# Recognizing the toxin Doc with a helical minibinder

The site considered here on the bacterial toxin Doc posed a problem of mixed chemistry. Its helices presented small alanines beside bulky aromatic and aliphatic side chains, with charged groups interspersed and loops along the margins. A binder had to cover this uneven, greasy surface while giving suitable partners to the polar atoms that it shielded from water.

Target sequence: MIQYLTQAEVLFIHRAALAANGGLPGLRDVALLDSAVAQPRMSFGGRDLYPTVIEKAASLGFSLMNNHPFVDGNKRVGWAAMRTFLLLNDVPLRFLTEDGVRIALAIAAGQTSREELVEWITTHVLV

Starting binder, 64 residues: RRRRRRIDVGALRKAFEELAKSYNDDDDDEEKKKRLKKFKKLFQQIKKAAEDDDDDVLDQFFPF

A model of the two together, with the target as the first chain:
């Protein structure tokens, strides 16, 4: 059974990101947060829009980054929430830290698609 | 060159305590207890990495 992050858990991750790297606190728009938190569950015609744990995690990360629900740290929380989603669902990643930093920065700069992130995660799952 | 970073462990602990309070409304929910344990482990990993100045672990969760 797939474990989905809740709004409260994403708020914790956001505060952890601010504790780690700074930034102003605050939620700009709770509806934008709720929309991002709901994204992994989206379906069309009775089929999941994001059928795998990896696609679901990537959808959460991109929705947080793009919806911009917080005053600060939207890109940071997007990455951290995606990581946490994978951890909750027993999808362990193994990667060199610099490789993870590189792709996280590329996503934040709008240079990496969600599909490219799914491919990157898929090739870095510890089996 | 590594950017200097100071983790505010007090703020992190307070955030975790607030998360833990959010689960207490459903004390009989075993699934919520399991999730809280997973988030406690995550909090403890981040806290330990901060105390040990383990930038690898911190950068994997918070790369920027």
């Amino acid at each position: 059974m797939i474990q989905y992050l809740t709004q409260a858990e994403v708020l914790f991750i956001h505060r952890a990101a601010l504790a780690a790297n700074g930034g102003l606190p605050g939620l700009r728009d709770v509806a934008l947060l709720d929309s991002a938190v709901a994204q992994p569950r989206m379906s069309f015609g009775g089929r999941d829009l994001y059928p795998t744990v990896i696609e679901k995690a990537a959808s959460l990360g991109f929705s947080l980054m793009n919806n911009h629900p917080f005053v600060d740290g939207n890109k940071r929380v997007g990455w951290a929430a995606m990581r946490t989603f994978l951890l909750l669902n027993d999808v362990p990643l193994r990667f060199l830290t610099e490789d993870g930093v590189r792709i996280a920065l590329a996503i934040a700069a709008g240079q990496t698609s969600r599909e490219e992130l799914v491919e990157w995660i898929t090739t870095h799952v510890l089996v | 060159r590594r950017r200097r970073r100071r983790i505010d462990v007090g703020a992190l602990r307070k955030a975790f305590e607030e998360l833990a309070k959010s689960y207490n409304d459903d004390d009989d929910d075993e699934e919520k207890k399991k999730r809280l344990k997973k988030f406690k482990k995550l909090f403890q990993q981040i806290k330990k990495a901060a105390e040990d100045d383990d930038d690898d672990v911190l950068d994997q969760f918070f790369p920027f």

Every structure and outcome described here was computed, and none was measured.

The starting design laid its first two helices around the target's E9 and F12, while its third helix and tail reached toward the target's W79 and R83. It served as the current lead until a variant surpassed it, and each variant was built on the current lead. All edited residues belonged to the binder.

## A15V, E18D and F39L

The binder's A15 lay against the target's F12 and R15, and E18 formed a salt bridge with that arginine. F39 nestled among the target's L5, E9, F12, I13, T84 and L88. Together, the edits were expected to weaken binding.

V15 and D18 preserved the old contacts, but L39 reached only the target's E9 and L88. Leucine probably filled this broad hollow less well than an aromatic ring, although its effect was not isolated.

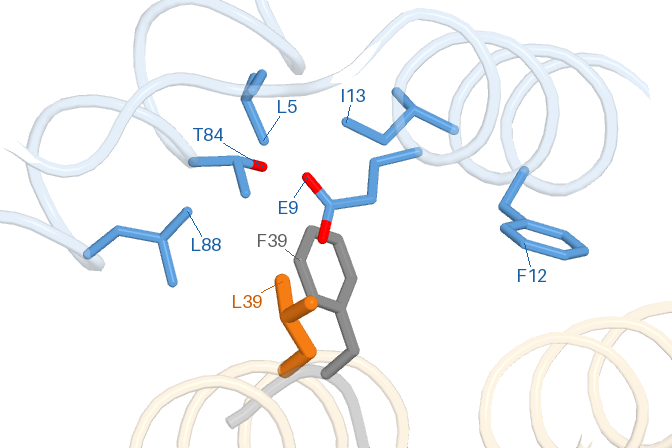
F39L among the target's L5, E9, F12, I13, T84 and L88, with the old side chain gray, the new one orange and target residues blue. Dashes in these pictures mark polar contacts in a single prediction; the description keeps to bonds found in a majority of the models.

## E18M and F43L

The binder's E18 paired with the target's R15, while F43 only grazed the target's F12. With both edits in place, the complex was predicted to be less stable.

M18 rested against the arginine without complementing its charge, and L43 made no lasting contact. The binder's L12 and F39 also lost some packing, so a looser hydrophobic patch may have mattered as much as the missing salt bridge.

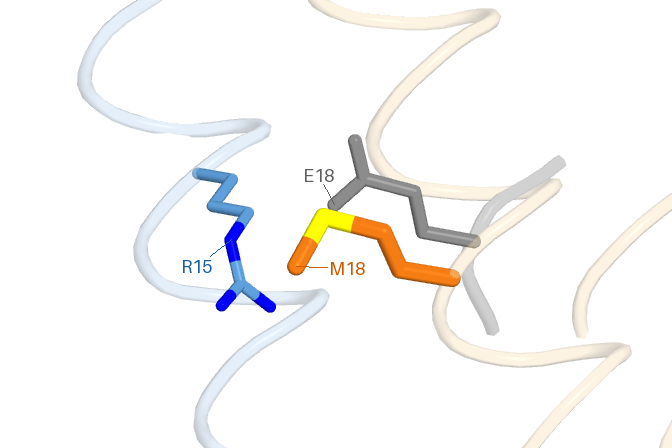
E18M beside the target's R15.

## L19P and D56M

The binder's L19 covered the target's A8, E9 and F12, and D56 hydrogen-bonded to the target's T97. This variant was predicted to be a far worse binder than the current lead.

No reliable binding arrangement emerged. Proline lacks the backbone NH that a helix needs, so it may have distorted the first helix as well as removing leucine's packing surface.

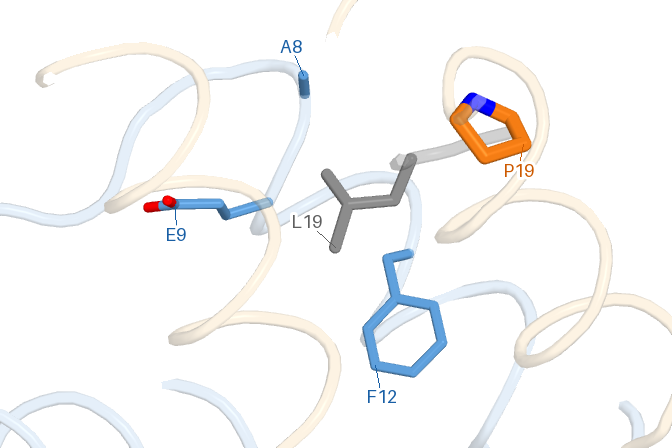
L19P near the target's A8, E9 and F12, with the variant superimposed on the earlier pose.

## S22N and Q60E

The binder's S22 brushed the target's A8. Q60 lay against the target's F95 and T97, hydrogen-bonding to T97 and the F95 backbone, while its own backbone bonded to the target's W79. The pair of edits was expected to weaken binding.

N22 settled against the target's A8. E60 gained a salt bridge to the target's R83 but abandoned F95 and T97. Glutamate cannot donate hydrogen bonds as glutamine does, and the new ion pair apparently did not repay the lost contacts.

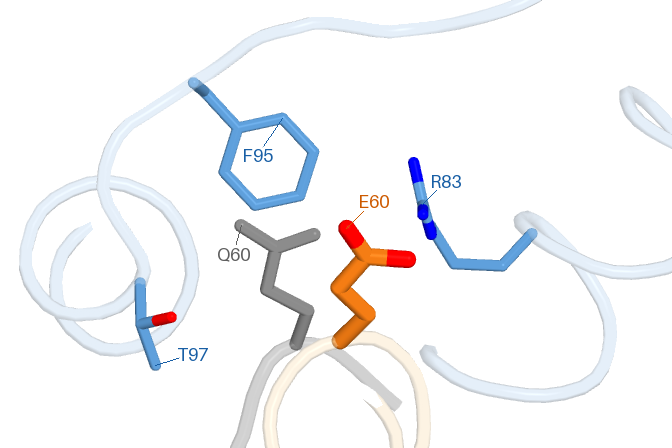
Q60E with the target's R83, F95 and T97.

## L19V and R35Q

The binder's L19 rested on the target's A8, E9 and F12. R35 hydrogen-bonded to the target's Q3 and Y4 backbone and formed a salt bridge with E9. Once the binder carried both edits, the modelled complex was far less stable.

Its geometry was too uncertain to interpret. Valine is shorter than leucine and less suited to helices, while glutamine lacks arginine's charge and reach; either could have been responsible.

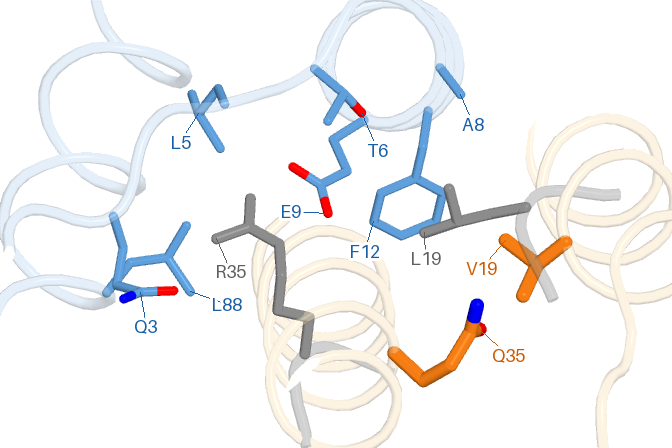
R35Q and L19V near the target's Q3, E9, F12 and L88, overlaid on the earlier pose.

## D8Y and E18S

The binder's D8 touched the target's A19 and shared a backbone hydrogen bond with it, while E18 paired with the target's R15. The variant was predicted to bind less well than the current lead.

Y8 kept the backbone bond but offered no packing, and S18 scarcely reached the arginine. The binder's D56 and F61 also lost distant contacts, so the cost may have been spread across the interface.

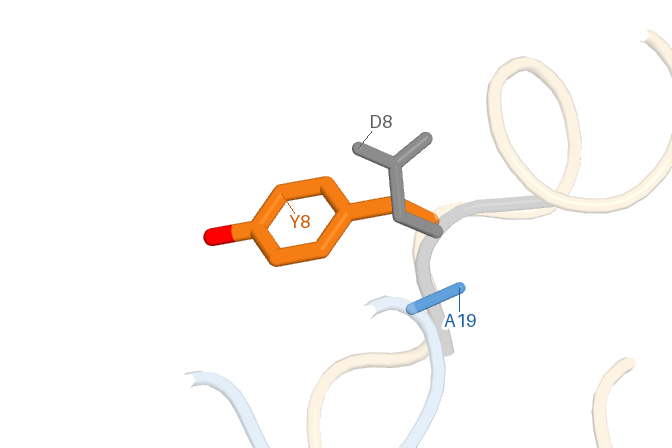
D8Y beside the target's A19.

## R5V, K14M and R35K

The binder's R5 contacted the target's A20 and N21, K14 skimmed the target's R15, and R35 linked the target's Q3, Y4 and E9. These edits were expected to weaken binding greatly.

The variant could not be placed with confidence. Lysine retained the positive charge at position 35, but perhaps could not replace a guanidinium group that bonds in several directions. The accompanying edits left that inference open.

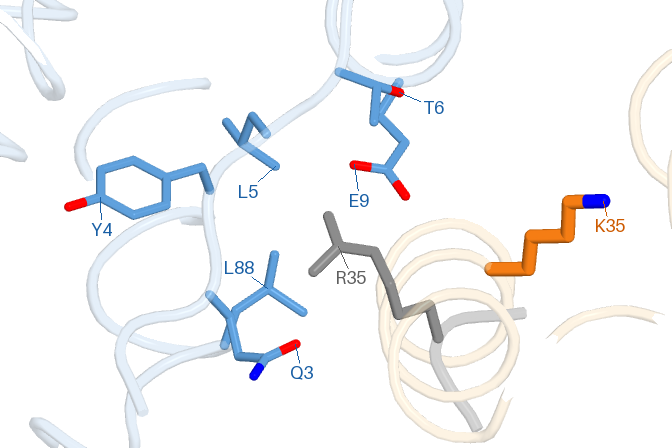
R35K near the target's Q3, Y4 and E9, shown on the earlier pose.

## Q60S and F62Y

The binder's Q60 bonded to the target's F95 and T97. F62 lay over the target's A16, A17, A20 and A80, with a backbone bond to N21. With these substitutions, the complex was computed to be less stable.

S60 bonded to the target's R83 but lost its hydrogen bonds to F95 and T97, probably for lack of reach. Y62 still covered the alanines, which offered little to a hydroxyl, and the bond to the target's N21 disappeared.

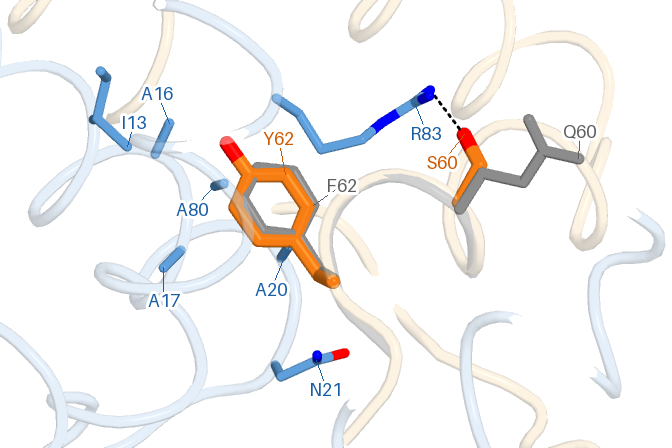
F62Y and Q60S with the target's A16, A17, A20, N21, A80 and R83.

## Q60L and F62V

Again the edits replaced the binder's Q60, beside the target's F95 and T97, and F62, over the alanine patch. The predictions made this variant a much poorer binder than the current lead.

No trustworthy pose was found. Leucine could not reproduce glutamine's side-chain hydrogen bonds, and valine may have been too small to cover the alanines.

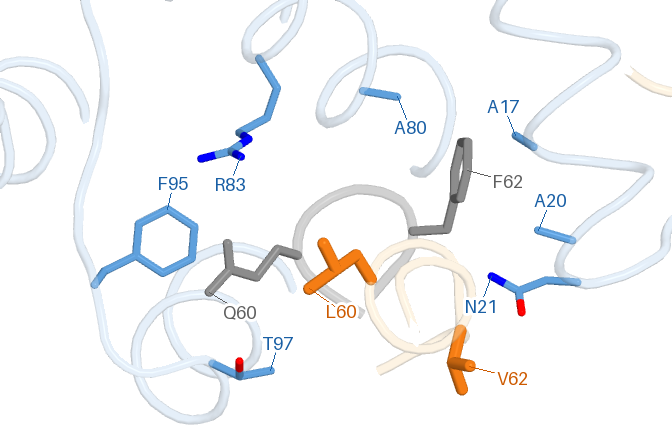
F62V and Q60L near the target's A17, A20, F95 and T97, superimposed on the earlier pose.

## F61W and F64Q

The binder's F61 leaned on the target's R83 and L87. The terminal F64 touched the target's K75, R76, A104, L105 and A108, and its backbone bonded to N21. The edits were expected to improve binding, and this variant became the current lead.

W61 kept its predecessor's partners and added the target's A80. Q64 gave up the hydrophobic contacts, resting on the target's N21 with a backbone bond to K75. Nearby, the binder's F62 gained the target's R76, and the Q60 backbone bonded to R83. The larger indole and polar terminus may have seated the tail better, but neither could be credited alone.

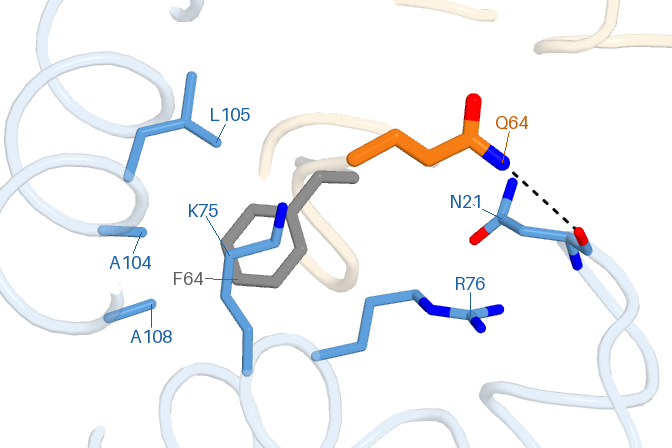
F64Q among the target's N21, K75, R76, A104, L105 and A108.

## F16I, K38R and Q60L

The binder's F16 touched the target's F12, K38 lay on the target's L88, and Q60 held the target's F95 and T97. With all three replaced, the predicted complex was far less stable.

The binder shifted. I16 touched the target's F12 and I13, R38 had no steady partner, and L60 ended up faintly contacting the target's R15. Removing the polar group at position 60 may have released the tail from its site.

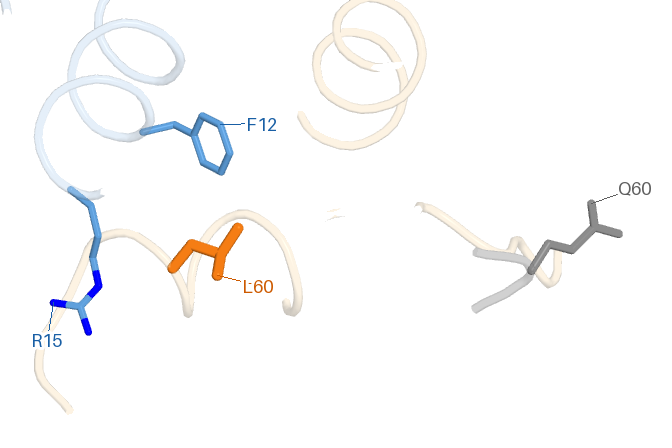
Q60L near the target's F12 and R15, with the old binder superimposed on the new pose.

## K33E and P63A

The binder's K33 had no persistent target contact, whereas P63 fitted against the target's W79, V101 and A104. This variant was modelled as a far worse binder than the current lead.

Its placement was unreliable. Proline both restrains a loop and packs well against tryptophan, so its loss was the likelier cause, though the charge reversal could have acted indirectly.

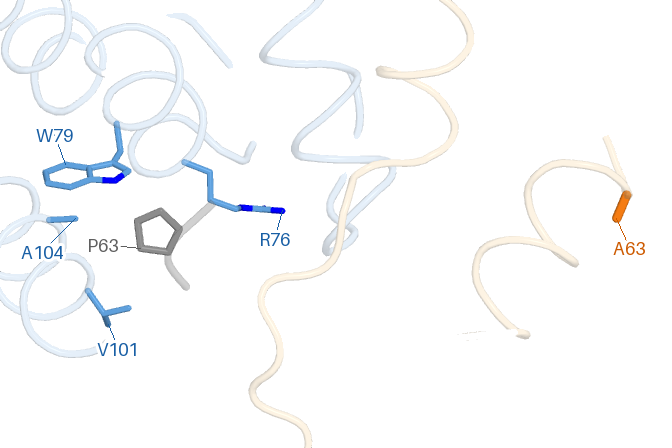
P63A near the target's W79, V101 and A104, overlaid on the earlier pose.

## I7V, K38V and L42F

The binder's I7 touched the target's A20, K38 rested on the target's L88, and L42 only just reached the target's T84. This combination was expected to strengthen binding, and all three edits were carried into the current lead.

V7 and V38 kept those partners, while F42 extended to the target's F12 and A16. The ring plausibly filled spare room in the hydrophobic center, and valine may have suited a leucine neighbor better than lysine had. The contributions were not separated.

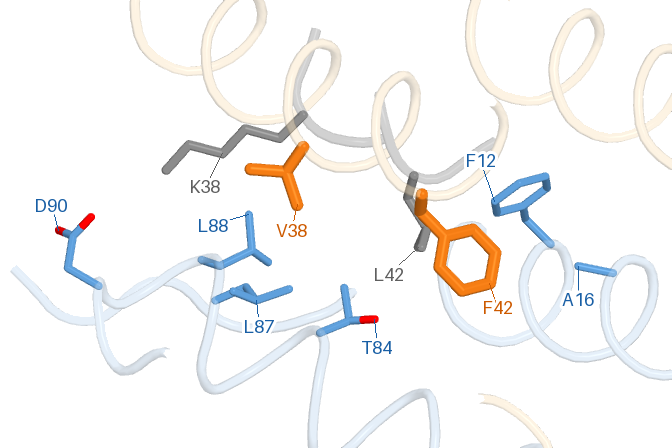
K38V and L42F with the target's F12, A16, T84, L87, L88 and D90.

## R35Y and P63D

The binder's R35 linked the target's Q3, Y4 and E9 and now also touched L88. P63 sat against the target's W79, V101 and A104. With both edits, the complex was predicted to lose much of its stability.

No dependable structure resulted. Tyrosine could not supply the salt bridge, and aspartate would have brought charge into a nonpolar recess, making either a plausible cause.

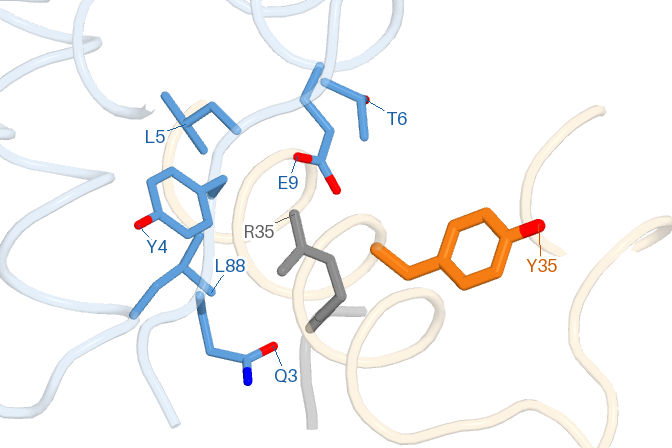
R35Y near the target's Q3, Y4, E9 and L88, shown on the earlier pose.

## D8S, E31D and D59N

The binder's D8 bonded to the target's A19 backbone, E31 bonded to the target's Q3, and D59 brushed the target's T97 and V101. The variant was predicted to bind about as well as the current lead, which was retained.

D31 and N59 preserved their contacts, while S8 lost the backbone bond. These peripheral positions seemed tolerant of small polar substitutions.

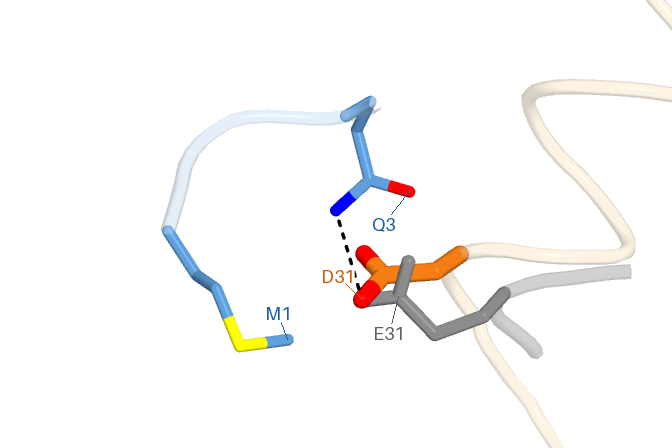
E31D beside the target's M1 and Q3.

## R5H and Q60E

The binder's R5 now barely reached the target's G22 and G23, while Q60 still bonded to the target's F95 and T97. The edits were expected to leave binding roughly unchanged and were not adopted.

H5 lay against the target's N21 and G22. E60 again traded hydrogen bonds for a salt bridge with the target's R83, but this time stayed against F95 and T97. That retained packing, or help from histidine, might explain the difference from the earlier glutamate variant.

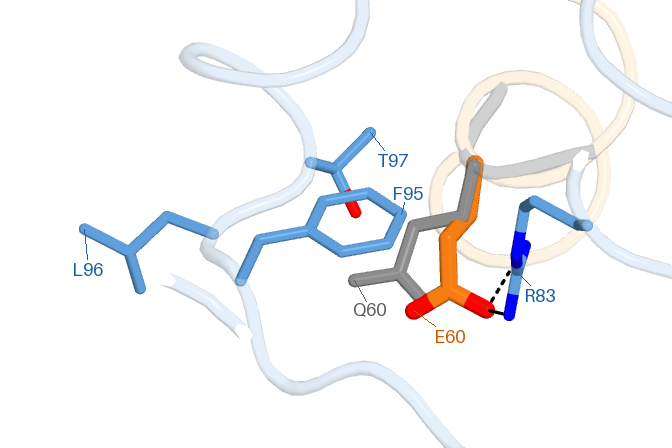
Q60E with the target's R83, F95, L96 and T97.

## A11W, Q60M and Q64W

The binder's A11 skimmed the target's A19, Q60 bonded to the target's F95 and T97, and Q64 contacted the target's N21 and K75. With these edits, the computed complex was far less stable.

W11 spread over the target's R15, L18 and A19, and W64 reached the target's W79, A104, L105 and A108. M60 kept its packing but lost the side-chain hydrogen bonds. Unsatisfied polar atoms may have contributed, but the contacts did not explain so large a decline.

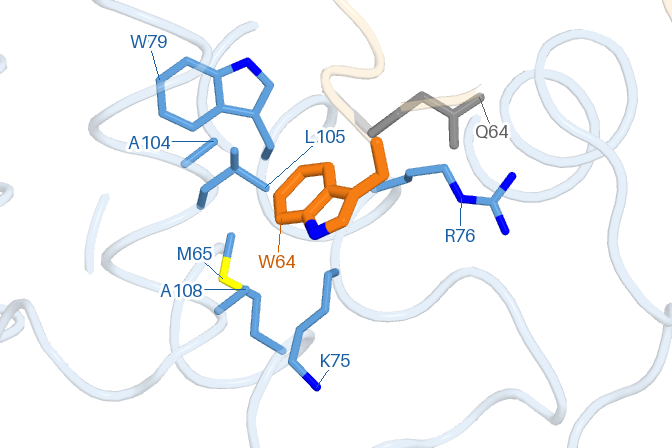
Q64W among the target's K75, R76, W79, A104, L105 and A108.

## L19W, R35D and Q60W

The binder's L19 covered the target's E9 and F12, R35 paired with that glutamate, and Q60 bonded to the target's F95 and T97. This variant was predicted to bind far more weakly than the current lead.

No credible pose emerged. Aspartate would probably repel the target's E9, and either tryptophan could have crowded its site.

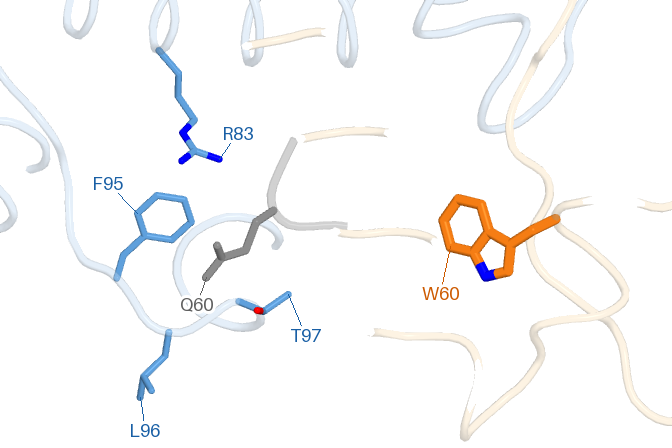
Q60W near the target's R83, F95 and T97, superimposed on the earlier pose.

## E18P and F62I

The binder's E18 paired with the target's R15, and F62 covered the target's A16, A17, A20, R76 and A80. These edits were expected to leave binding about the same, so the current lead stood.

P18 lost the salt bridge, suggesting that it was dispensable here. I62 kept the target's A17, A20 and R76, while the binder's F42 reached the target's A80, perhaps compensating. The contacts did not explain why a helical proline was tolerated.

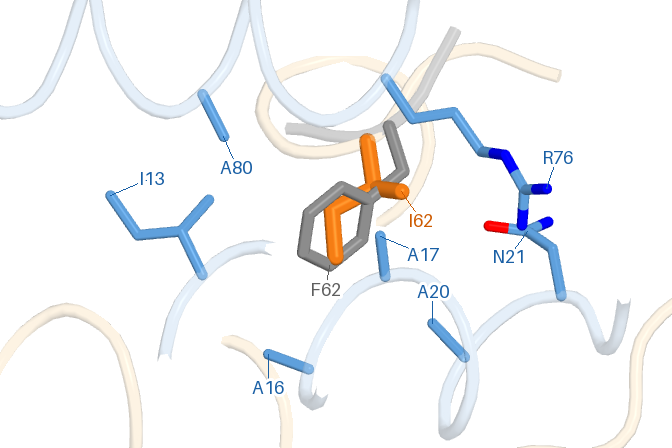
F62I with the target's A16, A17, A20, R76 and A80.

## The best design overall

The best design carried I7V, K38V, L42F, F61W and F64Q. It was predicted to bind far better than the starting design, with a confidently modelled interface.

Final sequence: RRRRRRVDVGALRKAFEELAKSYNDDDDDEEKKKRLKVFKKFFQQIKKAAEDDDDDVLDQWFPQ

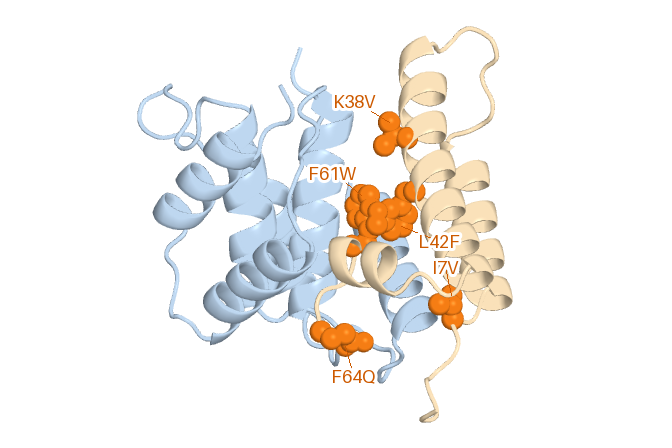
The final complex, with the target pale blue, the binder pale orange and side chains differing from the start shown as orange spheres.

## What the target asked of a binder

Because edits came in groups, each preference remained an inference. The predictions favored a well-filled hydrophobic center around the target's F12, with leucine at binder position 19 and aromatic rings at 39 and 42, flanked by valine at 38. Beside it they favored arginine at 35, facing the target's Q3, Y4 and E9. Every variant replacing the binder's L19 or R35 fared far worse.

Near the binder's C-terminus, the predictions favored a long polar side chain at 60, glutamine or sometimes glutamate. Tryptophan at 61, a sizeable hydrophobe at 62, proline at 63 against the target's W79 and glutamine at 64 completed the preferred arrangement. Binder positions 5, 8, 18, 31 and 59 accepted some change.

The predictions argued against hydrophobic residues at 60, replacing the proline at 63 and adding bulk merely to gain contact. They favored nonpolar surface that fitted the available space while keeping the polar anchors on either side.